An antibody Fv against a DUF222 domain-containing protein

The starting design is an antibody Fv whose heavy chain (HC) and light chain (LC) sit across helices and loops of a DUF222 domain-containing protein from Mycolicibacterium fluoranthenivorans, possibly one domain of that protein. Every structure and binding outcome here is predicted, and none is measured. Residues are numbered sequentially along each chain shown.

Target sequence: MGPPSETELAWAIVEHATTHLTFRKRSEICMHIGAGDARLAIEIVLKSYVAAQRVLPGYLAAGAHAWIACYSGNVDEPRIRRLIHDATSTPATSEEH

Starting design: VH: EVQLQQSGAELVKPGASVKLSCTASGFDIKYYFMHWVKQRPEKGLEWIGRIFPGDGDTKYDPKFQDKATITADTSSNTAYLQLSSLTSEDTAVYYCAGSGFRPISYWGQGTTLTVSS VL: DIQMTQSPASLSASVGETVTITCRASGNIGNHLAWYQQKQGKSPQLLVYNANNLQDGVPSRFSGSGSGTQYSLKINSLQPEDFGSYYCQHDYPNYYTFGGGTKLEIK

Here is the predicted structure of the unmutated complex.
Amino acid sequence: MGPPSETELAWAIVEHATTHLTFRKRSEICMHIGAGDARLAIEIVLKSYVAAQRVLPGYLAAGAHAWIACYSGNVDEPRIRRLIHDATSTPATSEEH
Amino acid sequence: EVQLQQSGAELVKPGASVKLSCTASGFDIKYYFMHWVKQRPEKGLEWIGRIFPGDGDTKYDPKFQDKATITADTSSNTAYLQLSSLTSEDTAVYYCAGSGFRPISYWGQGTTLTVSS
Amino acid sequence: DIQMTQSPASLSASVGETVTITCRASGNIGNHLAWYQQKQGKSPQLLVYNANNLQDGVPSRFSGSGSGTQYSLKINSLQPEDFGSYYCQHDYPNYYTFGGGTKLEIK
Repeated sequence: MGPPSETELAWAIVEHATTHLTFRKRSEICMHIGAGDARLAIEIVLKSYVAAQRVLPGYLAAGAHAWIACYSGNVDEPRIRRLIHDATSTPATSEEH
Repeated sequence: EVQLQQSGAELVKPGASVKLSCTASGFDIKYYFMHWVKQRPEKGLEWIGRIFPGDGDTKYDPKFQDKATITADTSSNTAYLQLSSLTSEDTAVYYCAGSGFRPISYWGQGTTLTVSS
Repeated sequence: DIQMTQSPASLSASVGETVTITCRASGNIGNHLAWYQQKQGKSPQLLVYNANNLQDGVPSRFSGSGSGTQYSLKINSLQPEDFGSYYCQHDYPNYYTFGGGTKLEIK
């Protein structure tokens, strides 16, 4: 059993993000997944966590780490890795989880 | 098909150190968080920490920061837990476990550690 | 640091009864909560993730609920295989704190 697929991660994160996404924003992200652009979908949904001052659950953080490991050497890896860091970092106060 | 096979029971003296192992089959640990969990009957399950073997990143519960060291060897598909300065409070069953797209869902069989004078 | 307080510590019930186990977090955990079952002599198994999502293969008589600092696991119509210990867990990226557990015994 190898690394999780990009599409599987995208769907898993979108499923969790419904707690802070509007129906329209969720539909936009799902269209990217359906169009085969799961990487863009993941970036959009991770940005939504940062904007909402929310944090990924532990199990999705594990998936995100596995996902970005496949991008070693990619020119975009440092930017995406920082995005993952921001979406997995505890906000300044614990009440904002 | 997926298995986490842990090393055998250990009987050690106070003050010593021990290194427990956990070898995975059916999946590649470098793509998963590998966790260690302590269980004493009185305290239930206690999360010790985890490693992402793909890049070596570790996180620990502060209670175990000075007690436990988690490492991994991706070439042998094995995670390790080293416990130092053993006392009777370290007597417990220790589980290794793995998590990916769901919370912790792959569990080893547990290793019994007994610290006795 | 988030602490998880689980109640009751032990519970006796008969087959067919409905039980509720509770978990209180010391701060808002935003539904980052999982529930586990551990049968005697066995490793734990995941029941619920994200507070109210049932893991595949878990019977529908199990349900999770709650938000903020208070969460519950409800087991409808208890079956003989449901007896054992139950744990909540804060499932957060760098912190995976377990509750103290609830032992569910047949009576």

HC Phe101 lies against target Pro4, Glu8, Leu9 and Gly63, while HC Phe33 and Phe52 together cover the helical face formed by target Ala61, Ala62, His65 and Ala66. HC Pro103 and LC Tyr49 meet target Tyr59. The LC's CDR-L3 follows the target from Val55 to Ala61, with LC Asp91 making a backbone hydrogen bond to target Gly58.

What does HC p.Phe27Trp do in CDR-H1? Predicted affinity is about the same. The phenylalanine only grazes target Met1, and the larger tryptophan rests against it. HC Tyr32 also gains a hydrogen bond to the backbone of target Gly2, and LC Tyr92 reaches target Thr90. Chain ends are often mobile, which may be why extra contact at Met1 counts for little. The starting design remains the running best.

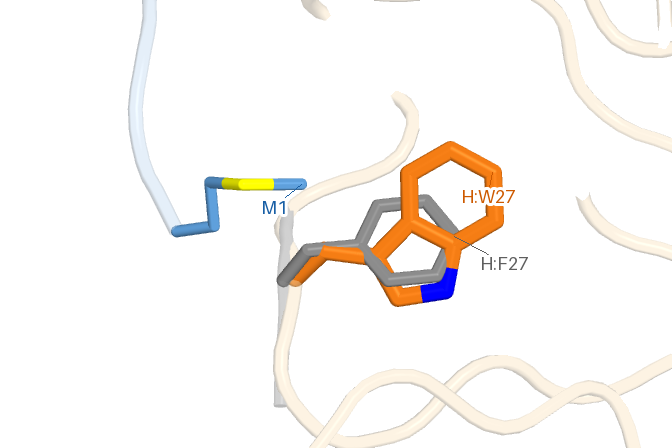
HC p.Phe27Trp beside target Met1, with the old side chain in gray, the new one in orange and the target in blue. These views use one predicted model apiece and draw its polar contacts as dashes; the description keeps to bonds found in a majority of the models.

How does the same exchange fare in CDR-H3, as HC p.Phe101Trp? Predicted affinity is higher. The tryptophan keeps the contacts with target Pro4, Glu8 and Gly63, though not with Leu9. Next to it, HC Arg102 gains a salt bridge with target Glu8, and LC Asn94 gains a hydrogen bond to the backbone of target Thr88. A broad indole ring plausibly suits the surface left open by a glycine in a helix, and it may help position the arginine. This variant becomes the running best.

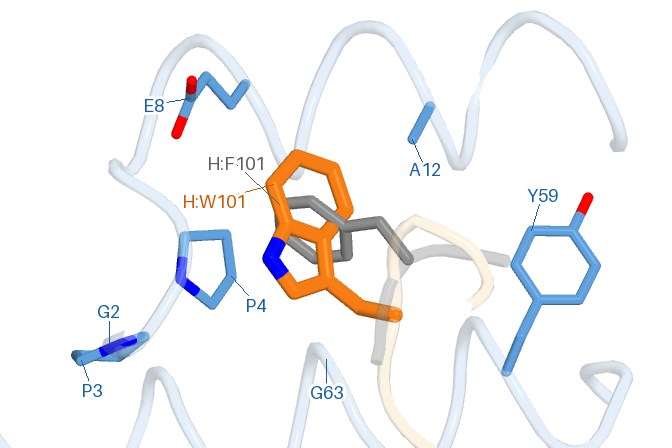
HC p.Phe101Trp among target Pro4, Glu8, Ala12, Tyr59 and Gly63.

What follows from HC p.Tyr32Phe, which removes a hydroxyl in CDR-H1? Predicted affinity falls sharply. The tyrosine has only a glancing contact with target Met1, and the variant cannot be placed reliably on the target. So faint a contact does not explain the loss. The edit is set aside.

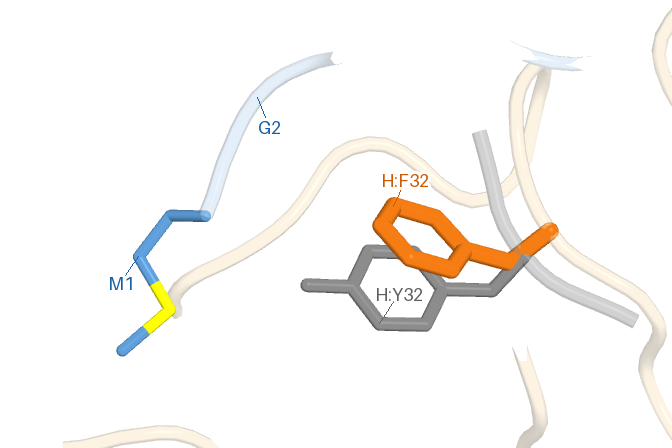
HC p.Tyr32Phe near target Met1 and Gly2, overlaid on the earlier design's pose.

What about adding a positive charge to CDR-L2 with LC p.Asn53Lys? The variant comes out far behind in the prediction. The asparagine has no consistent partner on the target, yet with lysine the position of the whole Fv becomes uncertain. The contacts offer no reason, and Asn53 stays.

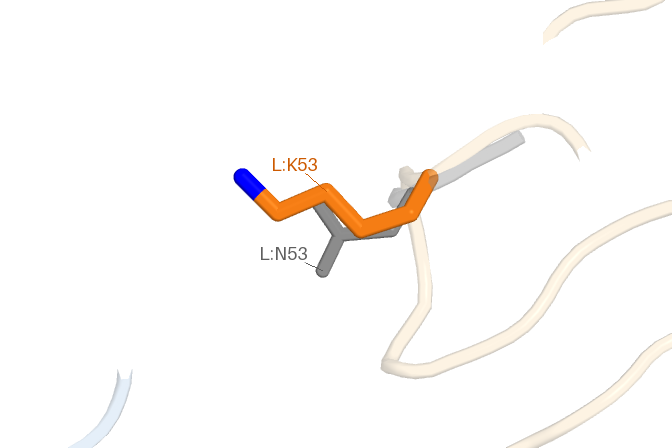
LC p.Asn53Lys overlaid on the earlier design's pose, with no target residue close enough to draw.

What is the effect of HC p.Arg102Asn in CDR-H3? It is predicted to impair binding severely. The arginine forms the salt bridge with target Glu8, and the variant has no dependable bound arrangement. Asparagine is shorter and neutral, so loss of that charge pair is a likely cause. The running best keeps its arginine.

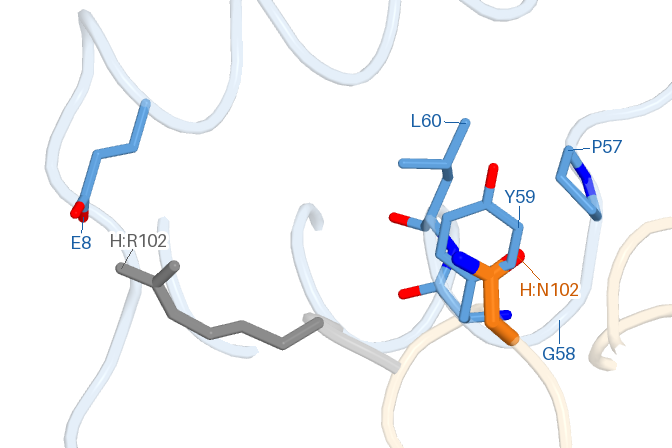
HC p.Arg102Asn overlaid on the earlier design's pose, near target Glu8 and Pro57 to Leu60.

How do HC p.Tyr32Arg, HC p.Phe52Trp and LC p.Pro93Asp behave together? Predicted affinity is much lower. Beforehand, HC Tyr32 brushes target Met1, HC Phe52 lies on target His65 and Ala66, and LC Pro93 sits against target Val55, Ala61 and Thr88. Afterward, no trustworthy placement emerges. Aspartate may be a poor match for the proline's largely nonpolar surroundings, but the edits cannot be judged separately. None is kept.

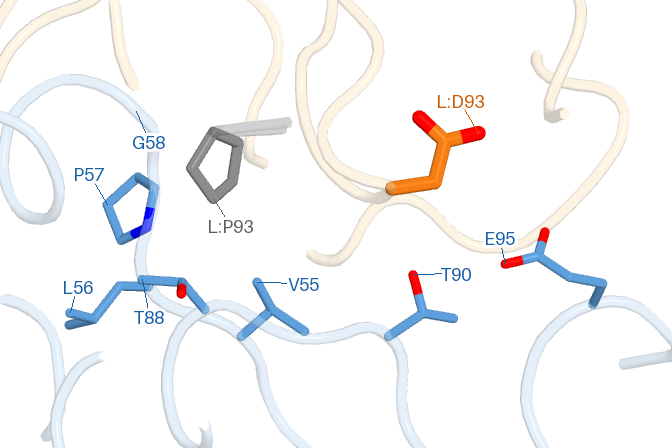
LC p.Pro93Asp overlaid on the earlier design's pose, near target Val55 to Gly58, Thr88, Thr90 and Glu95.

What does one added methyl group do in CDR-H3, with HC p.Gly100Ala? It is expected to reduce affinity greatly. The glycine just skims target Tyr59 and Ala62, and the alanine variant's placement is in doubt. There may be no room for a side chain here, or the loop may need a backbone shape that glycine adopts more easily. Gly100 is retained.

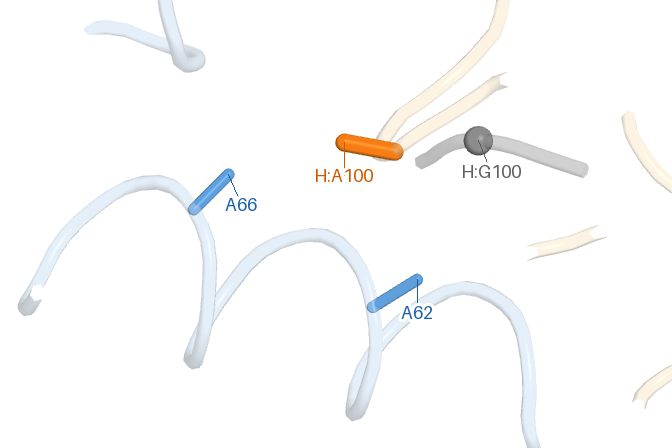
HC p.Gly100Ala with target Ala62 and Ala66.

How does HC p.Tyr106Gln turn out at the end of CDR-H3? Predicted affinity falls a long way. The tyrosine makes no regular contact with the target, and the glutamine variant fails to settle into a credible complex. The ring might support the loop from within the antibody, but the interface contacts do not account for the result. The running best is unchanged.

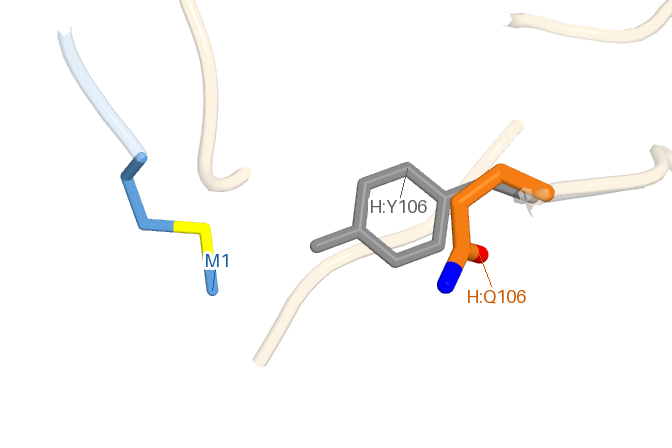
HC p.Tyr106Gln near target Met1, overlaid on the earlier design's pose.

What happens when HC p.Tyr32Phe is combined with LC p.Gly30Tyr and LC p.His32Asp? The combination is predicted to improve binding. In CDR-L1, LC Tyr30 lies against target Arg54, where glycine had no lasting contact. LC Asp32 gives up the histidine's contact with target Val55, including a hydrogen bond to its backbone, but stays on target Pro57 and hydrogen-bonds to target His16. HC Phe32 sits more fully on target Met1, and LC Asp91 adds contact with target Pro57 and another hydrogen bond to the Gly58 backbone.

Aromatic rings pair well with arginine, and carboxylates with histidine. Since HC p.Tyr32Phe alone fares so poorly, the LC edits probably supply the gain or change its context, though neither is tested alone. All three are carried into the new running best.

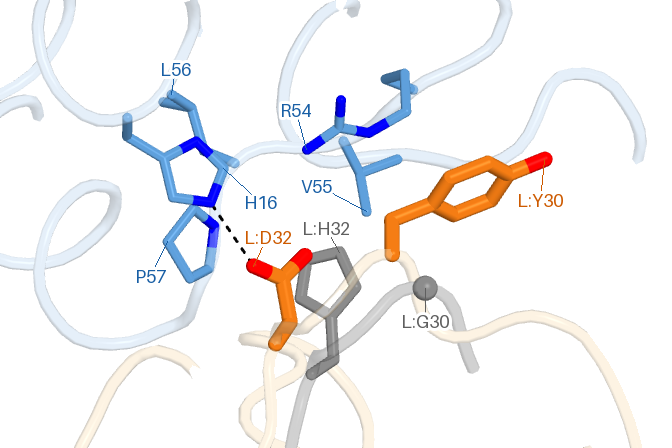
LC p.His32Asp and LC p.Gly30Tyr with target His16 and Arg54 to Pro57.

What comes of lengthening a CDR-H3 side chain with HC p.Ser99Gln? Predicted affinity rises. Serine makes only slight contact with target Ala62, whereas glutamine extends to target Gly58 and Tyr59. Elsewhere, LC Tyr92 trades packing against target Thr90 for a hydrogen bond to it. The longer side chain seems to fill space at the center of the site that serine leaves empty. This variant takes over as the running best.

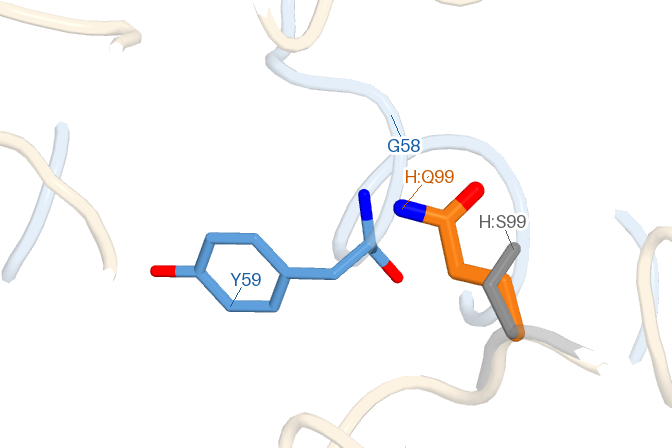
HC p.Ser99Gln beside target Gly58 and Tyr59.

Where do HC p.Asp57Tyr, HC p.Arg102Gly and LC p.Tyr96Pro leave the design? They put it far behind in the prediction. In the running best, HC Asp57 grazes target His65, HC Arg102 pairs with target Glu8, and LC Tyr96 covers target Gly58. The variant's binding position is unresolved. Removing the arginine fits the earlier result with asparagine, although the other edits may contribute. All are discarded.

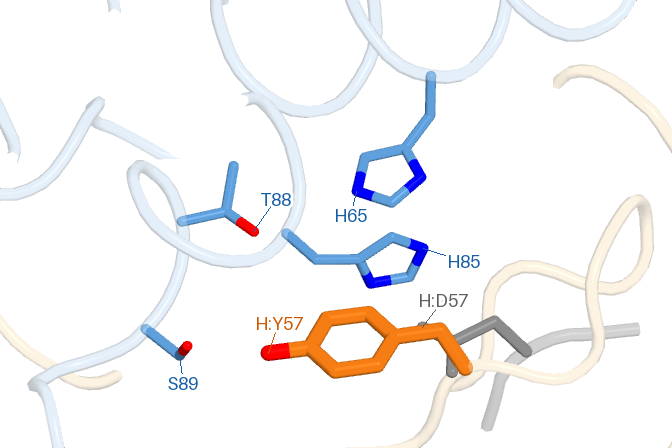
HC p.Asp57Tyr with target His65, His85, Thr88 and Ser89.

And what of HC p.Asp57His and HC p.Pro103Met together with LC p.Tyr30Asp? Predicted affinity is far lower. LC Asp30 stays against target Arg54 and forms a salt bridge with it. However, HC His57 loses the aspartate's faint touch on target His65, and HC Met103 loses the proline's contact with target Tyr59. Hydrogen bonds from HC Asp55 to target His65 and from LC Asn50 to target Tyr59 disappear, as does LC Tyr96's contact with target Gly58. A new charge pair at the edge apparently cannot offset these losses, and the edits are not adopted.

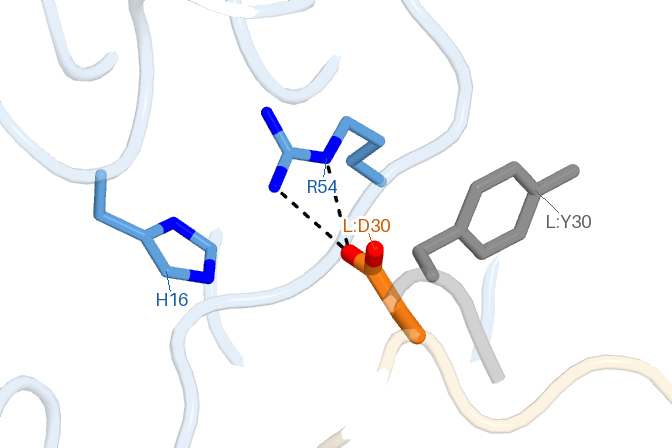
LC p.Tyr30Asp with target His16 and Arg54.

What does the short, branched side chain of HC p.Gln99Val do? It is expected to reduce affinity. Valine still meets target Tyr59 but no longer reaches Gly58. LC Asp91 and Tyr96 also lose their packing against that glycine, and HC Asp55 loses its hydrogen bond to target His65. As with serine, insufficient reach is a reasonable reading. Glutamine stays.

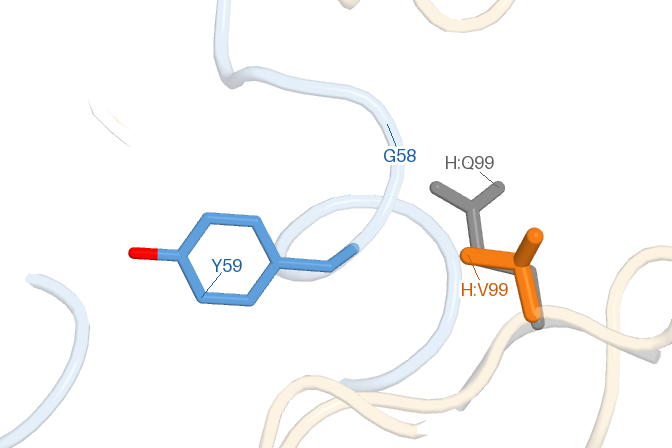
HC p.Gln99Val beside target Gly58 and Tyr59.

How does a variant with HC p.Gln99Met, HC p.Tyr106Ile and LC p.Pro93Tyr compare? Predicted affinity falls steeply. Methionine, despite its length, keeps target Tyr59 but misses Gly58, so glutamine's shape or polar tip may matter too. HC Ile106 only brushes target Met1, as the tyrosine does in the running best. LC Tyr93 keeps target Ala61 and Thr88 and adds His65, but leaves Pro57 and Gly58. LC Asp91 loses its packing and its backbone-to-backbone hydrogen bond with target Gly58, and LC Asp32 comes off target Pro57. The loosened hold on this stretch probably matters, though no single edit can be blamed. None is carried forward.

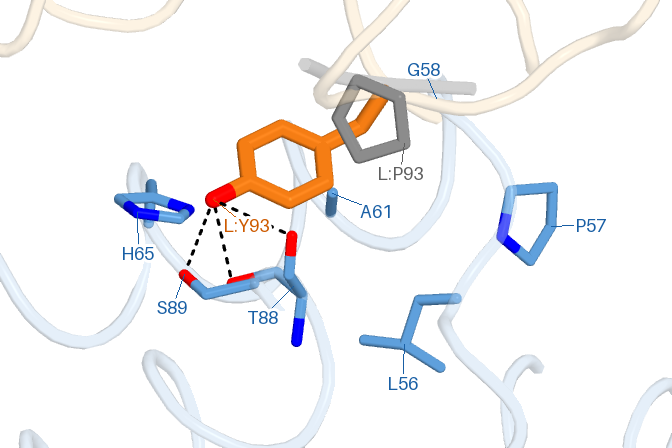
LC p.Pro93Tyr with target Leu56 to Gly58, Ala61, His65, Thr88 and Ser89.

What is the result of HC p.Phe33Leu, LC p.Asp32Tyr and LC p.Tyr92Gly? The set is predicted to impair binding. LC Tyr32 spreads over target His16 and Val55 to Pro57, replacing the hydrogen bond to His16 with bonds to target Arg54 and the Val55 backbone. But HC Leu33 keeps only target Ala62, giving up Ala61 and His65, and LC Gly92 forfeits the tyrosine's contact with target Val55 and its hydrogen bonds to Thr90. HC Lys30 and Tyr31 pick up target Ala69, while HC Gln99 leaves target Gly58 and LC Asn50 loses its bond to target Tyr59. Removing two rings seems to cost more than adding one returns, although their separate effects are unknown. The running best stands.

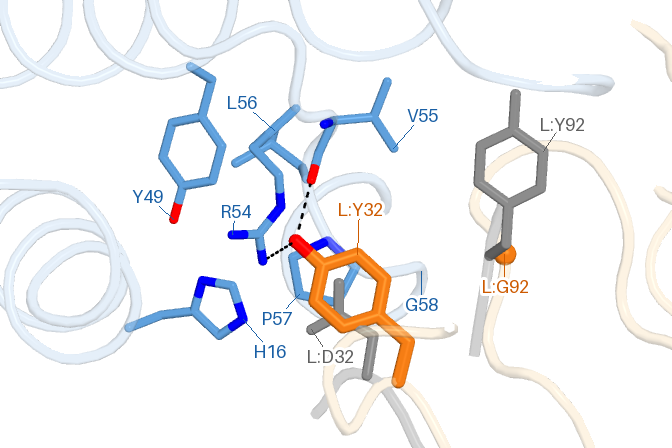
LC p.Asp32Tyr and LC p.Tyr92Gly with target His16 and Arg54 to Gly58.

Which design is best overall? It is the one carrying HC p.Tyr32Phe, HC p.Ser99Gln, HC p.Phe101Trp, LC p.Gly30Tyr and LC p.His32Asp. Its predicted affinity is far higher than that of the starting design, and its interface is modelled with confidence.

Final design: VH: EVQLQQSGAELVKPGASVKLSCTASGFDIKYFFMHWVKQRPEKGLEWIGRIFPGDGDTKYDPKFQDKATITADTSSNTAYLQLSSLTSEDTAVYYCAGQGWRPISYWGQGTTLTVSS VL: DIQMTQSPASLSASVGETVTITCRASGNIYNDLAWYQQKQGKSPQLLVYNANNLQDGVPSRFSGSGSGTQYSLKINSLQPEDFGSYYCQHDYPNYYTFGGGTKLEIK

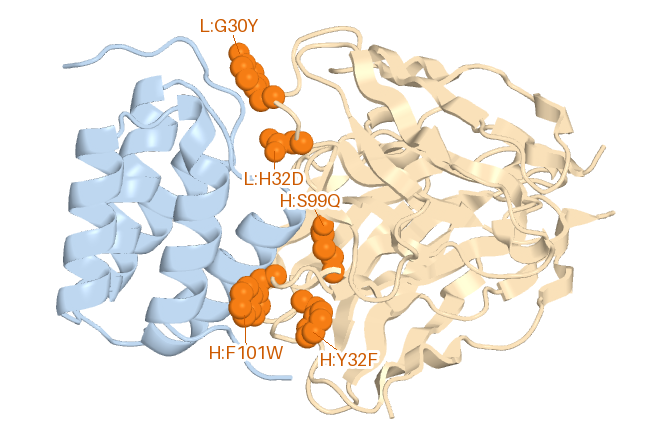
The whole final complex, with the target in pale blue, the binder in pale orange and the side chains that differ from the start as orange spheres.

So what does this target want from a binder? The predictions favor a close fit around target Pro57, Gly58 and Tyr59, provided by HC Gln99 and Pro103 and by LC Tyr49, Asn50, Asp91, Pro93 and Tyr96. Single edits support a long, polar glutamine at HC 99, glycine at HC 100, a large aromatic at HC 101 over target Pro4, Glu8, Ala12 and Gly63, and arginine at HC 102 to pair with target Glu8.

With less direct evidence, they favor aromatic rings at HC 33 and 52 on the helix around target His65, aspartate at HC 55 for target His65 and Arg81, tyrosine at LC 30 for target Arg54, aspartate at LC 32 for target His16, and tyrosine at LC 92 for target Val55 and Thr90. They disfavor removing the Glu8 salt bridge or trading the hold on Gly58 for peripheral contacts, and they show no benefit from tryptophan at HC 27 beside target Met1. Positions with little target contact also call for care, since the predictions go strongly against lysine at LC 53, glutamine at HC 106, and phenylalanine at HC 32 without the accompanying LC edits.